# Designing a Minibinder for a HypC Family Chaperone

How can a small helical protein cover exposed hydrophobic side chains while also satisfying the charges and backbone groups beside them? That is the problem posed by this site on the HypC/HybG/HupF family hydrogenase formation chaperone from Desulfurococcaceae.

Target sequence: MGVPALILEVRRKDMTALVDYGDGVPREVLIGISEERVEPGDIVIVHAGVVVSKMSREEVVEQIEFFEEALGEEAEGFVEVYKNILEKHKALKGGG

Starting binder: SVKRKIRDLLEEVKKLESPQDFKDFVEKLEKTVEEAAKILLKRNGRSAEKDVRDMFVVIEYLKKNVGLTEESKETIKIEAINLMVYTLKLLN

Predicted structure:
Amino acid sequence: MGVPALILEVRRKDMTALVDYGDGVPREVLIGISEERVEPGDIVIVHAGVVVSKMSREEVVEQIEFFEEALGEEAEGFVEVYKNILEKHKALKGGG
Amino acid sequence: SVKRKIRDLLEEVKKLESPQDFKDFVEKLEKTVEEAAKILLKRNGRSAEKDVRDMFVVIEYLKKNVGLTEESKETIKIEAINLMVYTLKLLN
Repeated sequence: MGVPALILEVRRKDMTALVDYGDGVPREVLIGISEERVEPGDIVIVHAGVVVSKMSREEVVEQIEFFEEALGEEAEGFVEVYKNILEKHKALKGGG
Repeated sequence: SVKRKIRDLLEEVKKLESPQDFKDFVEKLEKTVEEAAKILLKRNGRSAEKDVRDMFVVIEYLKKNVGLTEESKETIKIEAINLMVYTLKLLN
């Protein structure tokens, strides 16, 4: 269980990061001690304000499908932020 | 039913504006998650324990962050929506 987010900046001295949950607003989260290798541009799982794992693009798609299975058509408004994360991640990897 | 309460809360979360709205919402969500947790533990036993702990970690996070800043409002919505959808799937 956790929320997808895109790493914008890592502050290793403080063990914190700025992330985008897909709404375009940077927010500060803690980095779990086992996740010291996260970098800007990574997609991560955030659980209650703490980065707990890296997340692949495929896992974000699975999260969207999970919402769609649970909510049907009503999922559309809730998964927009996750789709934005995928788009931003693709642009960073594809744009150069 | 608990599922119906969760779906009502999903509609309510879209409309939250004031700090008091958020506080009232988180209180209702906690009570609903407590009901869901009882069902899951009764139905699934020990296999539900991790999921129930994870659910309450989020509840405690929401309680600590409600009313702190304008910036926390959208984070609270995102975390609460994820919790509610996860809980619906578990209850299936």

All structures and binding outcomes here are computed predictions, and none comes from an experiment. Each mutant is built from and compared with the incumbent, the best design so far, and its changes are kept only where stated. Residues belong to the binder unless marked as the target's.

## 1. R7Y and N82T

R7 in helix 1 hydrogen-bonds to the target's A70 backbone and pairs with target E74, while N82 in helix 4 hydrogen-bonds to target G2 and Q63. What happens when both change?

Predicted binding is weaker. Y7 rests on target L71 and T82 on target V3, which probably fails to repay the lost polar bonds.

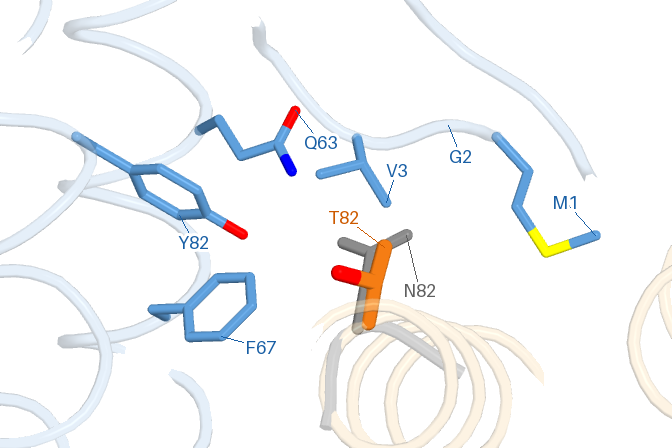
N82T near target G2, V3 and Q63, with the old side chain gray, the new one orange and target residues blue. Each close-up shows one of several predicted models, with close polar atoms joined by dashes; the text follows the consensus of the predictions, so the two can differ.

## 2. R7L and D54Q

What if leucine replaces R7 beside target A70 and E74, and glutamine replaces helix 3's D54, which grazes target M1 and H47?

The pair is computed to be unfavorable. Q54 settles against both neighbors, but L7 only brushes target L71. Losing arginine's bonds is the likely cost.

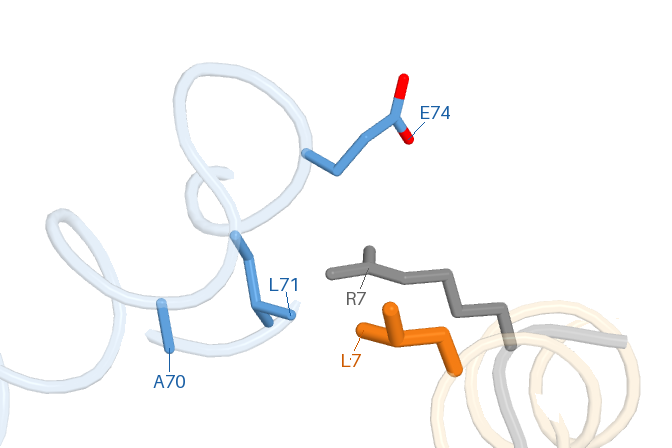
R7L beside target A70, L71 and E74.

## 3. V57E and T75A

V57 in helix 3 lies against target H47, and T75 in helix 4 touches target Y21 and hydrogen-bonds to target R27. How do glutamate and alanine fare?

They are predicted to strengthen binding, and this mutant becomes the incumbent. E57 hydrogen-bonds to target H47, while A75 fits against target Y21 and R27. A carboxylate plausibly suits the histidine, though neither change is tested alone.

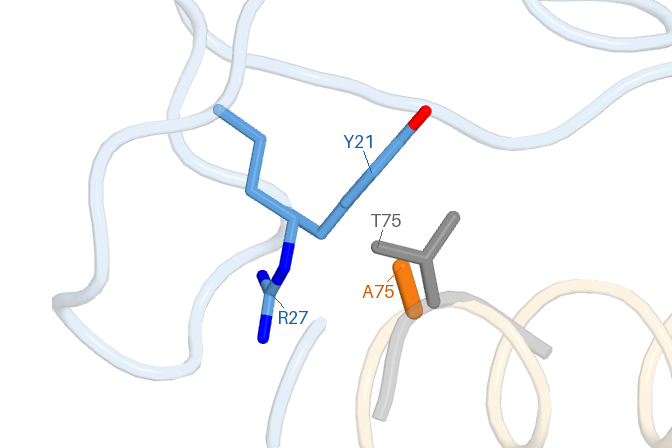
T75A with target Y21 and R27.

## 4. E57A, A75T and N82F

E57 bonds to target H47, A75 touches target Y21 and R27, and N82 bonds to target G2 and Q63. What does replacing all three do?

The predicted effect is negative. T75 regains its hydrogen bond and F82 makes broad contact, reaching target M1 and F67. The bonds lost at 57 and 82 may outweigh these gains.

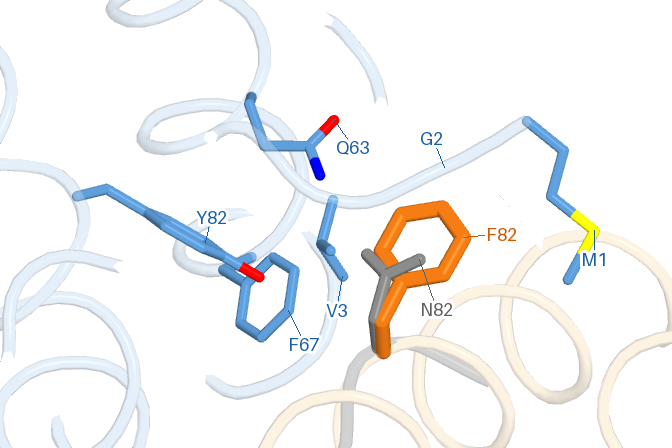
N82F among target M1, G2, V3, Q63 and F67.

## 5. E71R and A75E

In helix 4, E71 makes a backbone hydrogen bond with target R27, which A75 also touches. How are new charges received here?

They are predicted to weaken binding. R71 hardly reaches target R27, perhaps through charge repulsion. E75 bonds to the target's A48 and G49 backbone, while R7 loses its bond to target A70, suggesting a shifted binder.

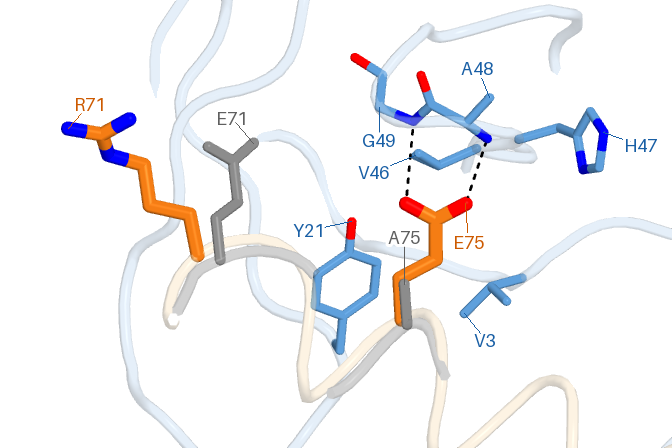
A75E and E71R near target V3, H47, A48 and G49, with the old binder overlaid on the new pose.

## 6. I81Q, V85W and K89V

Along helix 4, I81 and V85 together cover target F66, F67, L71 and F78, and K89 forms a salt bridge with target E69. What follows from remodeling this stretch?

Predicted binding is much weaker. W85 and V89 find hydrophobic partners, but Q81 only skims target F78 and the salt bridge disappears. Glutamine probably suits this oily patch poorly, and tryptophan may displace its neighbors.

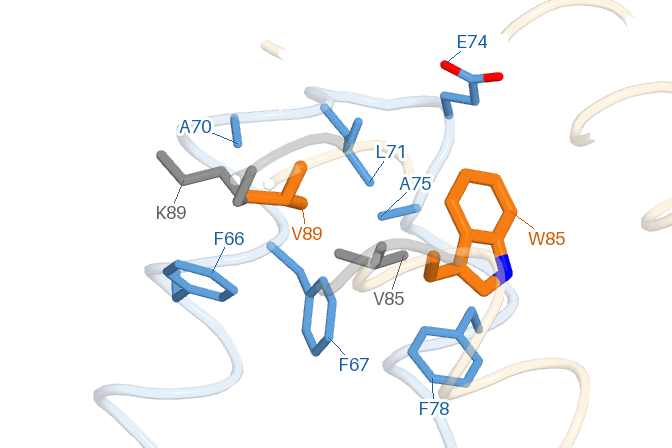
V85W and K89V against target F66, F67, L71 and F78.

## 7. I81R and V85I

I81 contacts target F67 and F78, and V85 contacts target F66, F67 and L71. What about arginine and isoleucine?

This mutant is computed to be strongly unfavorable. R81 loses target F67, and I85 trades target F66 for F78. A polar group at 81 again seems a poor match, though position 85 also changes both times.

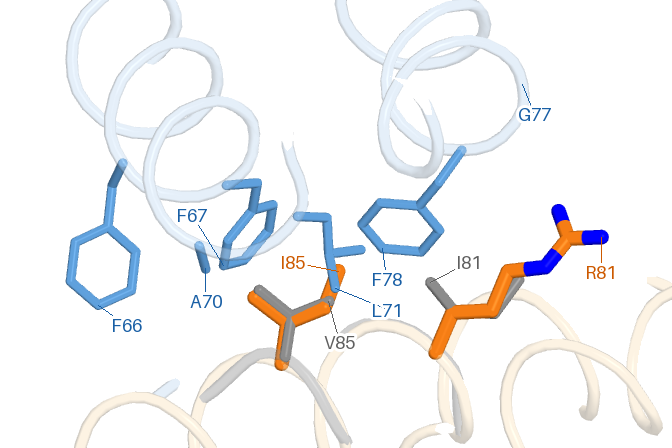
V85I and I81R near target F66, F67, L71 and F78.

## 8. K14V and Y86F

K14 in helix 1 leans on target F78, and Y86 in helix 4 on target M1 and F66. Do their polar tips matter?

Predicted binding is essentially unchanged, so the incumbent stays. V14 still reaches target F78, and F86 keeps target M1 but not F66. Neither tip appears essential.

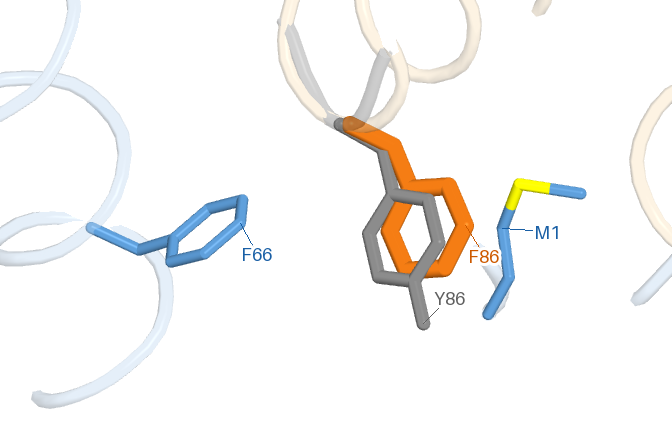
Y86F with target M1 and F66.

## 9. A75D and N82I

What if aspartate replaces A75 against target Y21 and R27, and isoleucine replaces N82, the partner of target G2 and Q63?

The predicted effect is negative. D75 forms a salt bridge with target R27, and I82 adds hydrophobic contact. However, position 75 leaves target Y21, and the hydrogen bonds at 71 and 82 vanish, which may cost more.

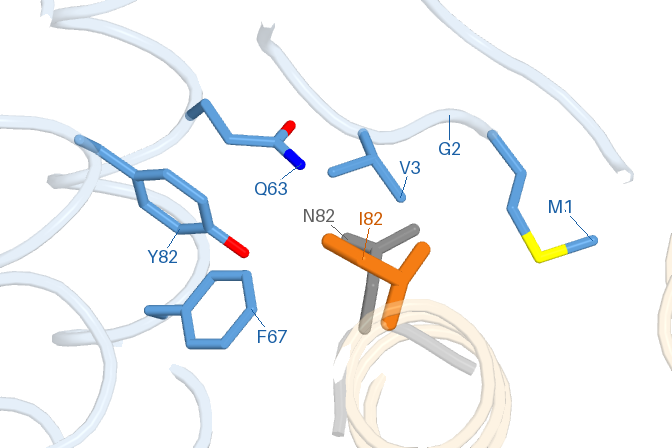
N82I among target M1, G2, V3 and F67.

## 10. E57V and N82F

E57 hydrogen-bonds to target H47, and N82 to target G2 and Q63. Can hydrophobic side chains take their places?

The changes are predicted to weaken binding greatly. V57 touches target H47, and F82 sits as in mutant 4. Extra contact apparently does not replace these bonds, though the contacts do not clearly explain the larger drop.

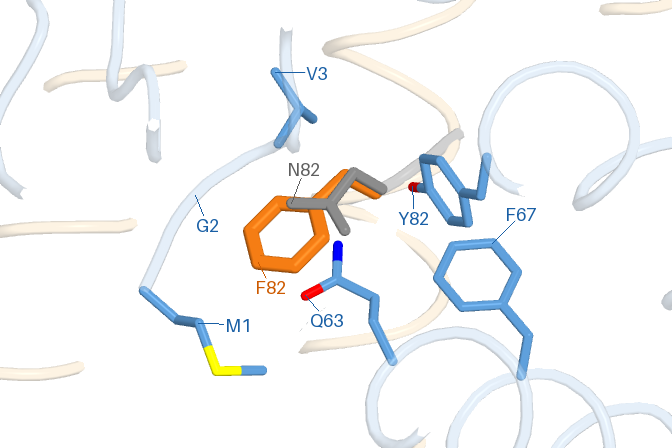
N82F beside target M1, V3, Q63 and F67.

## 11. D54V and E71Q

D54 now lies against target M1 and H47, and E71 has its backbone bond with target R27. What does removing both charges do?

Predicted binding is weaker. Both positions keep their partners, and E79 slips off target V3. The contacts offer little explanation.

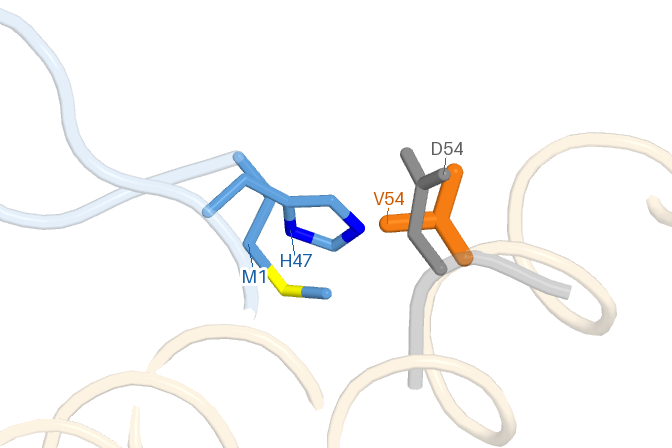
D54V with target M1 and H47.

## 12. E57Q, Y61L and E74W

In helix 3, E57 bonds to target H47 and Y61 covers target A48 and G49, while helix 4's E74 touches target D23. How does this trio of changes fare?

It is computed to be highly unfavorable. W74 spreads across target Y21, D23 and R27, but Q57 has no stable partner and L61 keeps only target A48. A looser hold by helix 3 is a plausible cause.

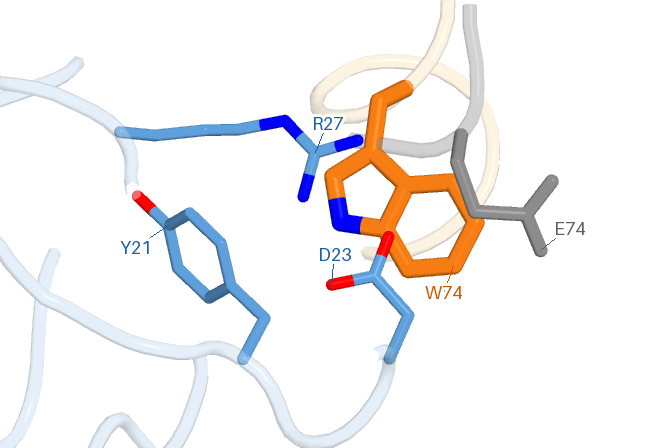
E74W beside target Y21, D23 and R27.

## 13. R7V and L83F

R7 bonds to the target's A70 backbone, and L83 in helix 4 touches target M1. What do valine and phenylalanine bring?

They are predicted to weaken binding. F83 keeps target M1, but V7 makes no lasting contact. As in mutants 1 and 2, the missing arginine may be responsible.

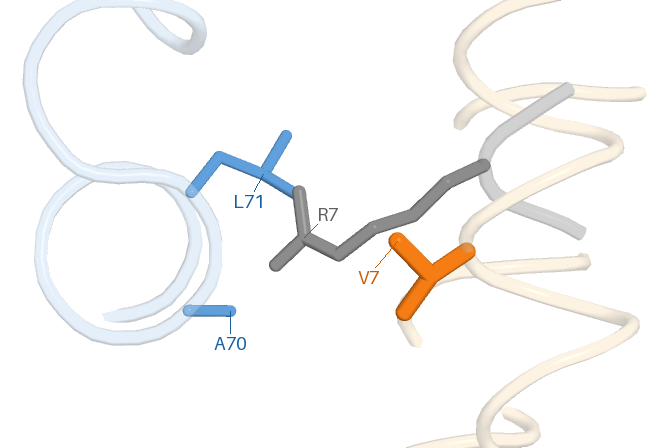
R7V near target A70 and L71.

## 14. P19D, S72K and N82A

P19 in helix 2 and S72 in helix 4 have no consistent target partners, whereas N82 bonds to target G2 and Q63. What results from changing them together?

The predicted effect is positive, and all three changes enter the new incumbent. D19 still has no partner, K72 grazes target E28, and A82 lightly touches target G2, V3, F67 and Y82. E79 gains a bond to the target's G49 backbone, so helix 4 may seat better, but no single change can be credited.

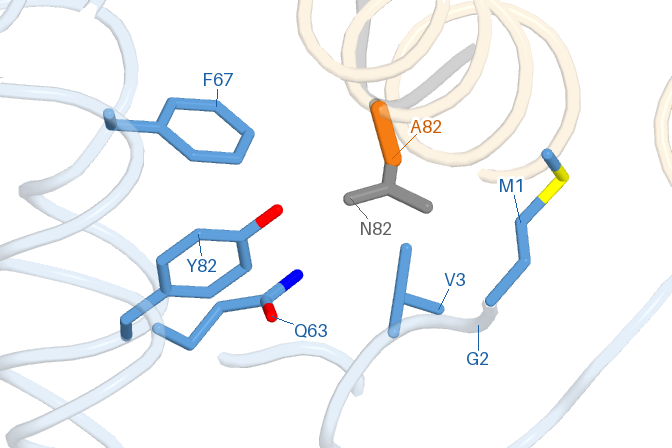
N82A among target G2, V3, Q63, F67 and Y82.

## 15. I81V and A82M

I81 sits against target F67 and F78, and A82 only skirts target G2, V3, F67 and Y82. What if one shrinks and the other grows?

The predicted effect is roughly neutral, and the incumbent stands. V81 keeps both aromatic partners, and M82 nestles against target G2, V3, Q63 and F67. Contacts lost by Y86 and K89 may offset that gain.

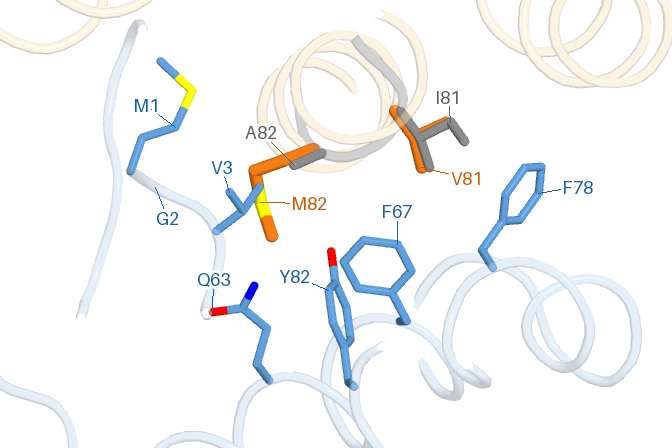
A82M and I81V near target V3, Q63, F67 and F78.

## 16. Y61Q, I78L and E79R

Y61 covers target A48 and G49, E79 bonds to their backbone, and I78 in helix 4 touches target V3 and Y21. How does this cluster respond to change?

Predicted binding is far weaker, and the binder cannot be placed reliably, so its new contacts are unknown. Arginine cannot accept hydrogen bonds as glutamate does, which may contribute.

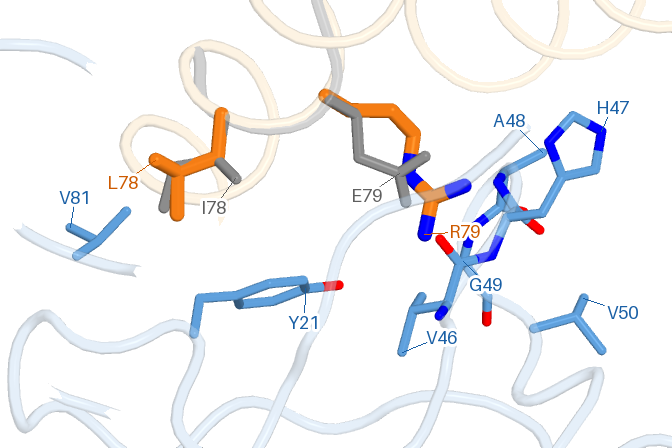
E79R and I78L near target Y21, A48 and G49, with the mutant overlaid on the earlier design's pose.

## What the target asks of a binder

The best design is mutant 14, carrying P19D, V57E, S72K, T75A and N82A. Its predicted binding is much stronger than the starting binder's, and its interface is modelled with confidence.

Final sequence: SVKRKIRDLLEEVKKLESDQDFKDFVEKLEKTVEEAAKILLKRNGRSAEKDVRDMFEVIEYLKKNVGLTEEKKEAIKIEAIALMVYTLKLLN

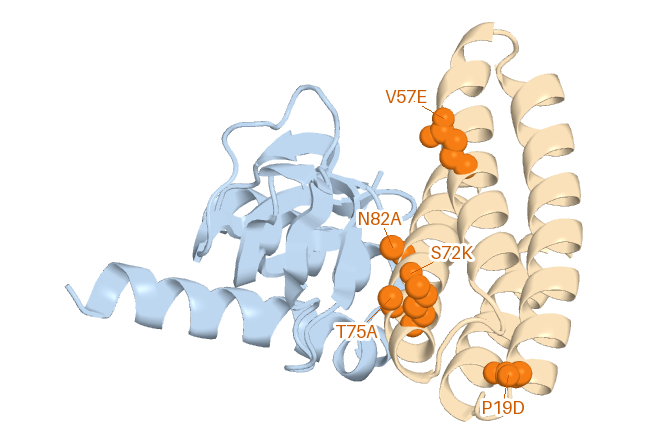
The final complex, with the target pale blue, the binder pale orange and side chains that differ from the start as orange spheres.

The predictions favor a hydrophobic face on helix 4, with I78 against target V3 and Y21, and modest aliphatic side chains at 81 and 85 over target F66, F67, L71 and F78. Around it they favor polar anchors: R7 at target A70 and E74, E57 at target H47, E79 at the target's A48 and G49 backbone, and perhaps K89 at target E69. Tyrosine at 61 covers that same target loop. Alanine suits positions 75 and 82, although methionine at 82 is tolerated alongside V81.

Because every mutant combines changes, these preferences remain inferences. The predictions disfavor polar residues at 81, removing R7 or E57, and replacing Y61, I78 and E79 together. They give no support to adding bulky aromatics merely to increase contact.